# Substitutions in a minibinder against an HTH cro/C1-type protein

The target was an HTH cro/C1-type domain-containing protein.

Target sequence: MSIGKNIKKLRDKHNLSQKEFGEIAGVSDKAVSTWEKELKEPRMGAIQKIADHFRILKSDIIEDQDTKVTHIRPNQPEIKNNCKAVPLLGAIAAGDPLEMVAAEEWINVPVEITDCHPHAFLLRVVGDSMSKIIPPNMLALIDPDVEIKNGDIAAVAVNGFDATLKRFYRFQDGITLEPESYNPEYKTQFFDSKAQEHTPVVVKGKLVWYMAPLNVKF

Starting binder sequence: MSKEQKLFREIYERSEEKEKLDPEEGIEFLEVLINFAKKHPEHPRLAFIGGPGANEENEMYQILKELSDFDTLEEQIEYAEELLEEYKAQR

Predicted structure:
């Protein structure tokens, strides 16, 4: 009977008494003792509590571990550590269509994200103009290669100031930049065609993802 | 801005309308990149920001997109040095 042996191994691995293990499983220390002596089997409710607490599968408790070959557990994922460094920019100037980056900060981002956005960069979110979507001080991943569609959130630079995040709309008569904030002081901005001649709105890319900074505090 | 970043911008501005670089332009461009990379070994790689309005047919732009696919600075330098030797051979 393997269940009792598995329970004993699990309890020993975590340096737990039979009483402490019983508290996890919702039973007495005597019940745990009878399981380990293989006199009785745990009910599925106890097995579920044990599995949930230790974040293991019920089959890790139930299945026979006495085979001479390694038993394969096909539902366990391989842990991967592949990341790509993404530049974190403090400010993005309006201007050149192509710039070489001298970022002082680089943030590791999982390759599952960077493979979709190979030229993306991070911006620190300053202020709360998009607070319903992205909190201030988060790191916004901006993809410069993606076509901006109406309603997308874009990093936009206005009047040569640093880029900010806004909902972006382009119509024949101009560009609308819409905040999405809990702060009602932010207002939708409109820049007609003549405003574009003097005060260009420059799109730097689409918001495609975001993360907390590595040193975030709660 | 560093000296290399200013030179990079000047080279791109001179060549952005072309599809192909002259061998001398290619040499100048790649030497600037390699010099910048070697001055900053602490950087995990070279990174480039392109945006709307870039000439995607331009050879400099295409090389930078190829460089962006490498994961490490060492790989990027090796590739840039291979291309530099190809341009020198065209002289």
């Amino acid at each position: 009977m393997s269940i009792g042996k598995n329970i004993k191994k699990l309890r020993d691995k975590h340096n737990l008494s039979q009483k402490e293990f019983g508290e996890i499983a919702g039973v007495s220390d005597k019940a745990v003792s009878t399981w380990e002596k293989e006199l009785k089997e745990p009910r599925m409710g106890a097995i579920q509590k044990i599995a949930d607490h230790f974040r293991i599968l019920k089959s890790d408790i139930i299945e026979d571990q006495d085979t001479k070959v390694t038993h394969i557990r096909p539902n366990q994922p391989e842990i991967k550590n592949n990341c790509k460094a993404v530049p974190l920019l403090g400010a993005i100037a309006a201007g050149d269509p192509l710039e070489m980056v001298a970022a002082e900060e680089w943030i590791n981002v999982p390759v599952e994200i960077t493979d979709c956005h190979p030229h993306a960069f991070l911006l620190r979110v300053v202020g709360d103009s998009m607070s319903k979507i992205i909190p201030p001080n988060m790191l916004a991943l901006i993809d410069p290669d993606v076509e901006i569609k109406n309603g997308d959130i874009a990093a936009v630079a206005v009047n040569g100031f640093d880029a900010t995040l806004k909902r972006f709309y382009r119509f024949q008569d101009g560009i609308t930049l819409e905040p999405e904030s809990y702060n009602p002081e932010y207002k939708t901005q409109f820049f007609d065609s003549k405003a574009q001649e003097h005060t260009p709105v420059v799109v730097k890319g689409k918001l495609v993802w975001y993360m907390a900074p590595l040193n975030v505090k709660f | 801005m560093s000296k290399e970043q200013k030179l990079f911008r000047e080279i791109y501005e001179r060549s952005e309308e072309k599809e192909k670089l002259d061998p001398e332009e290619g040499i100048e461009f790649l030497e600037v990149l390699i010099n910048f990379a070697k001055k900053h070994p602490e950087h995990p790689r070279l990174a480039f920001i392109g945006g709307p309005g870039a000439n995607e047919e331009n050879e400099m732009y295409q090389i930078l997109k190829e460089l962006s696919d490498f994961d490490t600075l060492e790989e990027q330098i090796e590739y840039a040095e291979e291309l530099l030797e190809e341009y020198k051979a065209q002289r």

All structures and binding outcomes here were predicted by computation, and none was measured.

## Candidate 1

With glutamine in place of the binder's loop residue His43, the modelled interface improved. Histidine had only grazed the target's Ala102, Ala103 and Trp106. Glutamine packed against Ala102 and Trp106 and hydrogen-bonded to both Trp106 and the Ala103 backbone. Its flexible amide probably reached partners that the rigid ring could not. This candidate became the parent, the base for further substitutions.

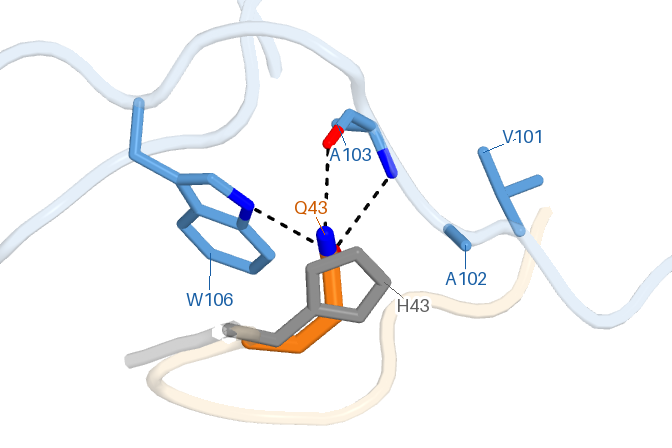
Glutamine (orange) in place of His43 (gray), with target Val101, Ala102, Ala103 and Trp106 (blue). Dashes in these pictures mark polar contacts in a single prediction; the text goes by what most predictions agree on, which may be fewer bonds.

## Candidate 2

Arginine in place of Gln5 and aspartate in place of Phe48 made the modelled interface deteriorate sharply. In the parent, both had met target Met100: Gln5, on helix 1, bonded to its backbone, and Phe48, on the binder's strand, packed against it. The candidate could not be placed reliably on the target. A charge at a hydrophobic contact was a plausible cause, although neither substitution was tested alone.

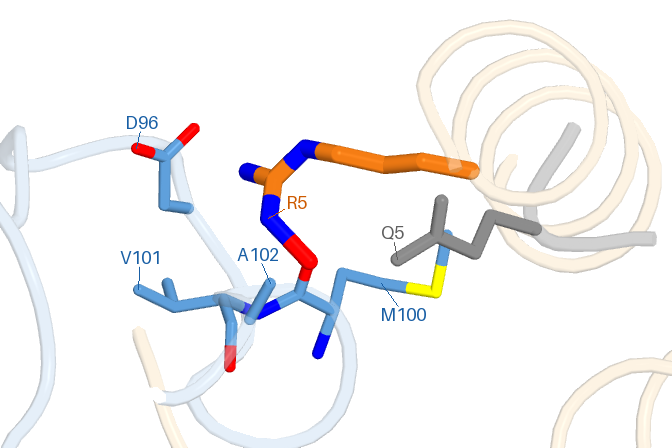
Arginine in place of Gln5, with target Asp96, Met100, Val101 and Ala102.

## Candidate 3

The modelled interface deteriorated with isoleucine in place of Phe8 and serine in place of Gly51. The ring on helix 1 had covered target Leu98, Glu99 and Met100, whereas isoleucine scarcely reached Met100. The loop serine gained packing and hydrogen bonds at target Pro97, so the lost aromatic surface seemed the likelier cause. The parent was retained.

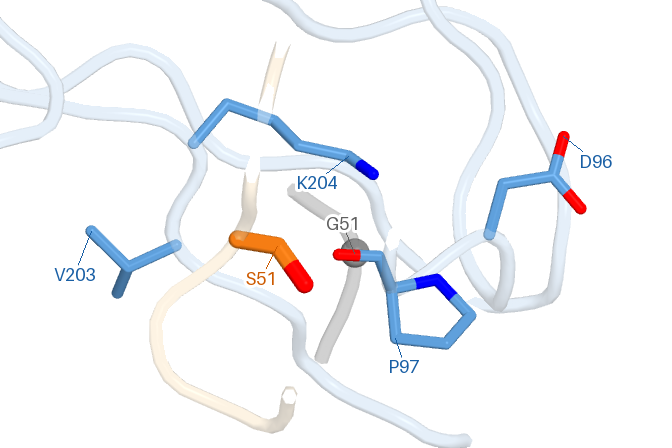
Serine in place of Gly51, parent superimposed, with target Asp96, Pro97, Val203 and Lys204.

## Candidate 4

Valine in place of Ile49 and serine in place of Pro52 left the modelled interface essentially unchanged. On the strand, valine preserved packing against target Leu89 and Val101 and the backbone bond to Glu99, and also reached Ile92. The loop serine added a hydrogen bond to the backbone of target Val203. These additions brought no net benefit, and neither substitution was kept.

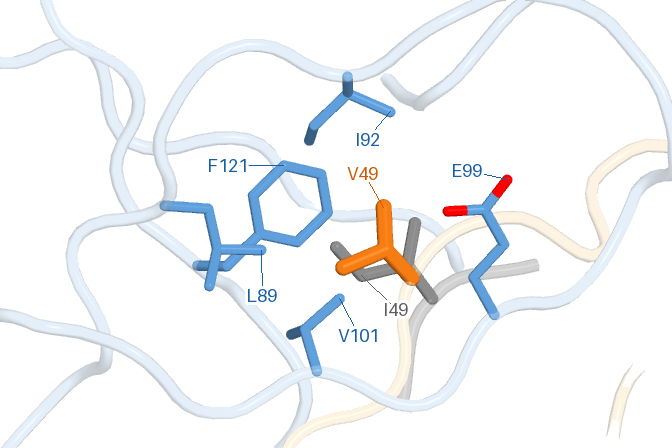
Valine in place of Ile49, parent superimposed, with target Leu89, Ile92, Glu99 and Val101.

## Candidate 5

With phenylalanine in place of Gln5 and isoleucine in place of Ser68, the modelled interface deteriorated. Phenylalanine lay against target Glu99 but could not reproduce glutamine's hydrogen bond to the Met100 backbone, and binder Phe8 and Arg9 lost their contacts with Glu99. Position 68, on helix 3, met target His119 as before, suggesting that the damage arose on helix 1.

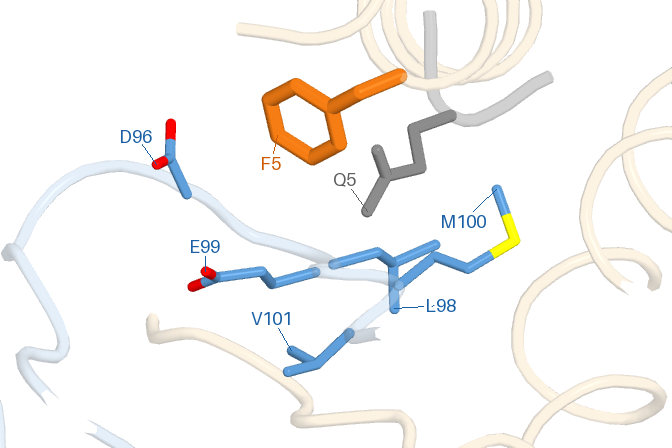
Phenylalanine in place of Gln5, with target Leu98, Glu99 and Met100.

## Candidate 6

Valine in place of Phe36 and tryptophan in place of Arg45 caused a severe deterioration of the modelled interface. Phe36, on helix 2, had spanned target Met100, Val101 and Ala102. The loop residue Arg45 had packed against target Lys84 and Trp106 and bonded to the Ala85 backbone. Removing its charge might have eased repulsion from Lys84, but no dependable complex was predicted, so blame could not be divided.

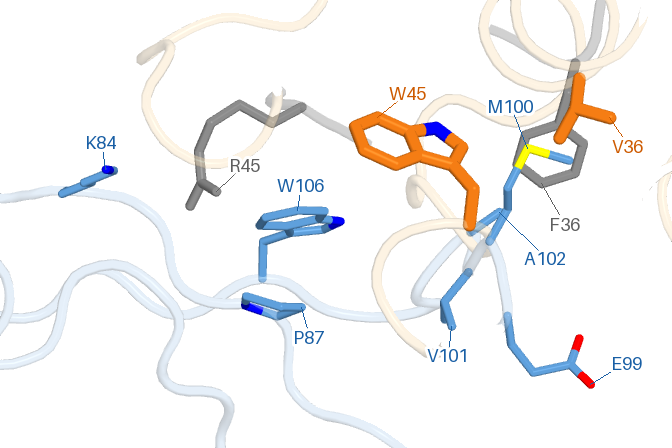
Valine in place of Phe36 and tryptophan in place of Arg45, overlaid on the parent's pose, with target Lys84, Met100 and Trp106.

## Candidate 7

The modelled interface held steady with tryptophan in place of Lys65. This helix 3 position still touched target His119 and now also Asp145, while binder Ser68 lost its contact with His119. The larger ring apparently traded one contact for another, and it was not adopted.

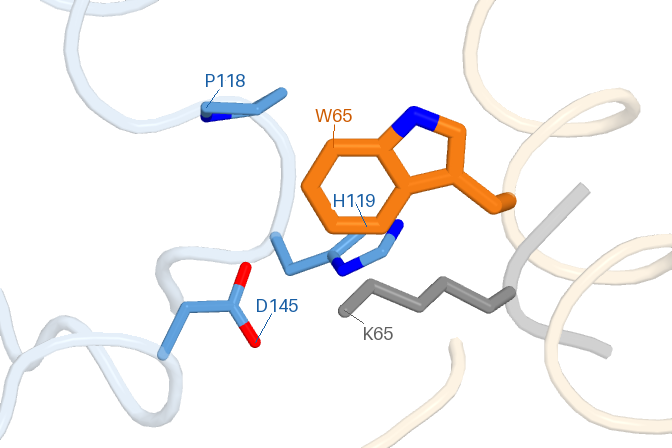
Tryptophan in place of Lys65, with target Pro118, His119 and Asp145.

## Candidate 8

Asparagine in place of His40 and serine in place of Gly51 made little difference to the modelled interface. Both sat in loops. Asparagine loosened the contact with target Ala102, and serine merely brushed target Asp96 and Leu98, much as glycine had brushed Pro97. Candidate 1 remained the parent.

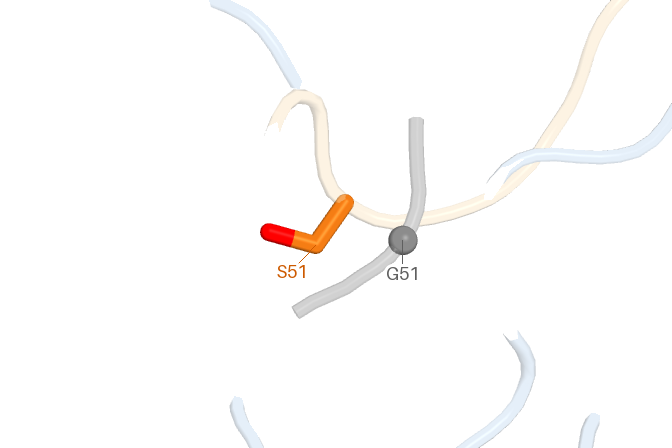
Serine in place of Gly51, parent superimposed, with no target residue near enough to show.

## Candidate 9

Valine in place of Leu33 and alanine in place of Leu64 improved the modelled interface. On helix 2, valine packed against target Met100, which leucine had hardly touched, while on helix 3 alanine kept the contact with target Leu98. Elsewhere, binder Ala54 met target Pro97, binder Phe70 met target Gln48, and binder Glu75 formed a salt bridge with target Lys58. The smaller side chains may have let the binder settle differently, though their effects were not separated. Both passed into the new parent.

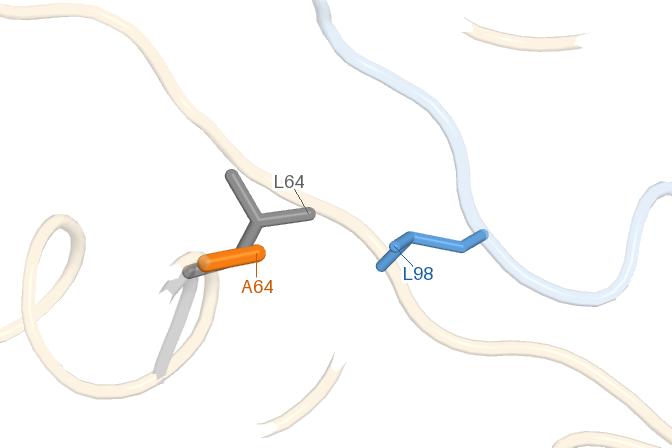
Alanine in place of Leu64, previous parent superimposed, with target Leu98.

## Candidate 10

With methionine in place of both Leu46 and Glu75, the modelled interface was about the same. Loop position 46 stayed in only marginal contact with the target. On helix 4, methionine gave up the salt bridge to target Lys58, suggesting that this ion pair contributed little. Neither substitution was retained.

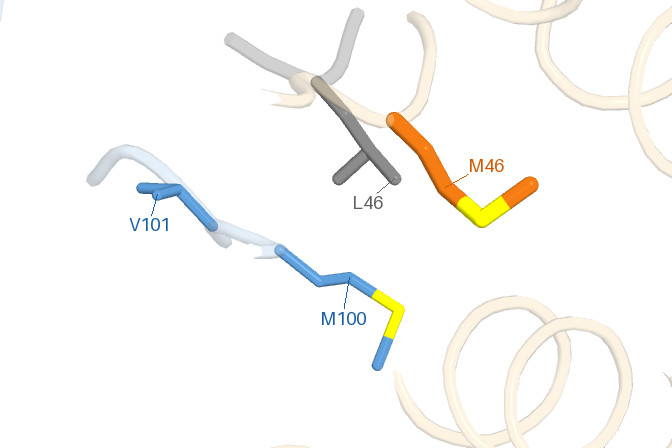
Methionine in place of Leu46, with target Met100 and Val101.

## Candidate 11

No appreciable change in the modelled interface followed from serine in place of Gly51 and proline in place of Ala54. Both loop positions lost their hold on target Pro97, a backbone hydrogen bond at 51 and packing at 54. A restored salt bridge between binder Arg9 and target Glu99 may have compensated. The parent stood.

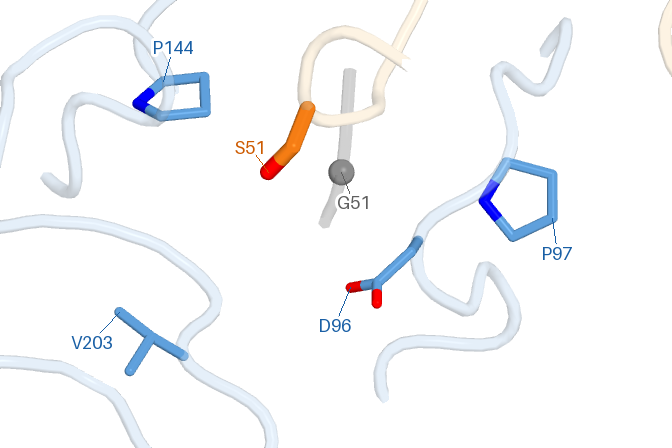
Serine in place of Gly51, with target Asp96, Pro97, Pro144 and Val203.

## Candidate 12

Leucine in place of Ala47 left the modelled interface much as it was. The strand kept its backbone bond to target Val101, and the longer side chain extended its packing from target Pro87 to Val101 and Trp106. Binder Pro44 and Arg45, however, lost contact with target Ala85, perhaps cancelling the gain. Alanine was kept.

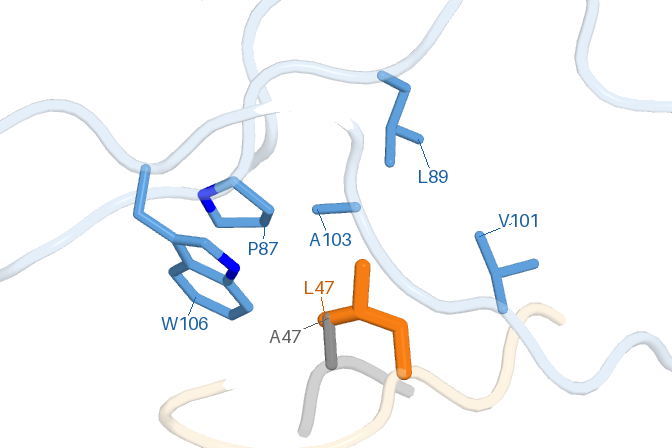
Leucine in place of Ala47, with target Pro87, Val101 and Trp106.

## Candidate 13

The modelled interface neither improved nor deteriorated with glutamine in place of Phe36 and alanine in place of Glu85. Glutamine still packed against target Met100 but no longer against Val101 or Ala102, and alanine removed a helix 4 salt bridge to target Arg43. An aromatic ring at position 36 therefore seemed dispensable here. Candidate 9 remained the parent.

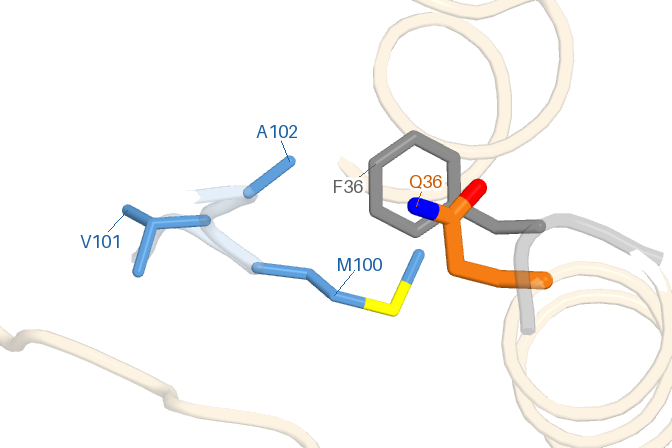
Glutamine in place of Phe36, with target Met100, Val101 and Ala102.

## Candidate 14

With isoleucine in place of Leu46 and serine in place of Gly51, the modelled interface improved greatly. Isoleucine turned a glancing contact with target Met100 into packing, possibly because it branches nearer the backbone. Serine kept glycine's backbone bond to target Pro97 and added packing and another hydrogen bond there, while binder Pro52 reached target Pro144. Earlier pairs containing this serine had brought no improvement, so isoleucine or the combination was probably responsible. This candidate became the parent.

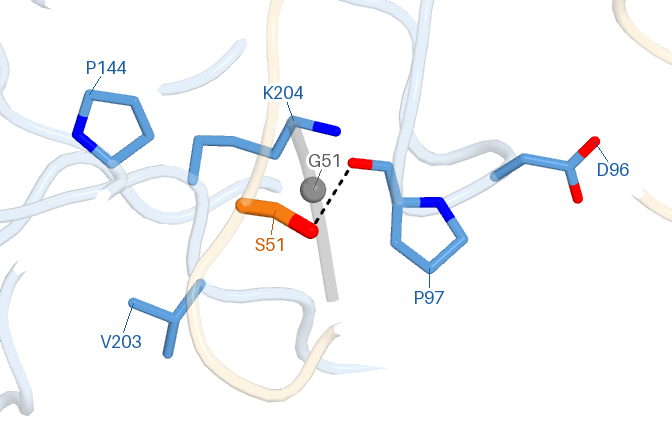
Serine in place of Gly51, with target Asp96, Pro97, Pro144, Val203 and Lys204.

## Candidate 15

Leucine in place of Phe8 and arginine in place of Glu13 left the modelled interface roughly level with the parent's. On helix 1, arginine replaced a like-charge approach to target Asp96 with a salt bridge. Leucine kept contact with target Met100 but lost Leu98 and Glu99. Better charge pairing may have offset poorer packing, and neither substitution was carried forward.

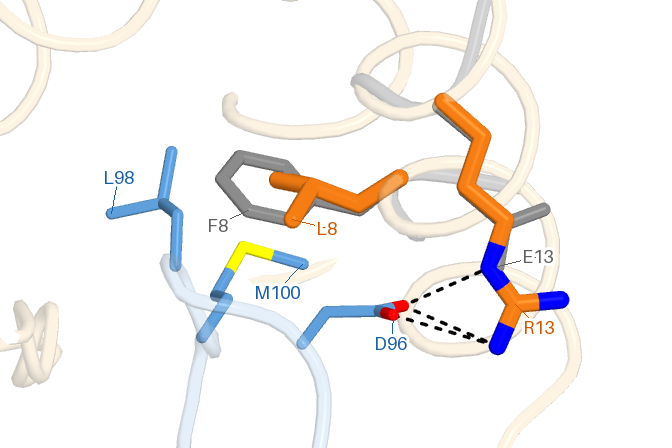
Leucine in place of Phe8 and arginine in place of Glu13, parent superimposed, with target Asp96, Leu98 and Met100.

## What the predictions favored

Candidate 14 was the best design, with a modelled interface far better than the starting one. It carried the new residues Val33, Gln43, Ile46, Ser51 and Ala64.

Final binder sequence: MSKEQKLFREIYERSEEKEKLDPEEGIEFLEVVINFAKKHPEQPRIAFIGSPGANEENEMYQIAKELSDFDTLEEQIEYAEELLEEYKAQR

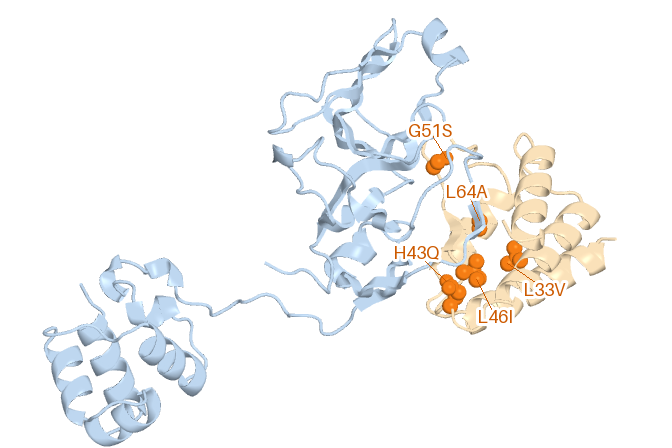
The final complex, with the target pale blue, the binder pale orange and side chains that differ from the start as orange spheres.

The predictions favored a binder strand whose backbone, at Ala47 and Ile49, paired with target Val101 and Glu99, surrounded by hydrophobic packing. Binder Phe8, Phe36, Ile46 and Phe48 gathered around target Met100, while Phe8, Tyr12, Tyr61 and Ala64 covered target Leu98. Polar side chains suited the flanks: glutamine at 43 for target Ala103 and Trp106, and serine at 51, when accompanied by Ile46, for target Pro97. Smaller side chains at 33 and 64 were favored as a pair.

Extra bulk at binder positions 47 and 65 offered no predicted advantage, and the helix 4 salt bridges appeared individually expendable. The changes to avoid, each inferred from paired substitutions, were a charge at 48, loss of the Gln5 hydrogen bond, tryptophan at 45 alongside valine at 36, and a smaller side chain at 8 without adequate compensation.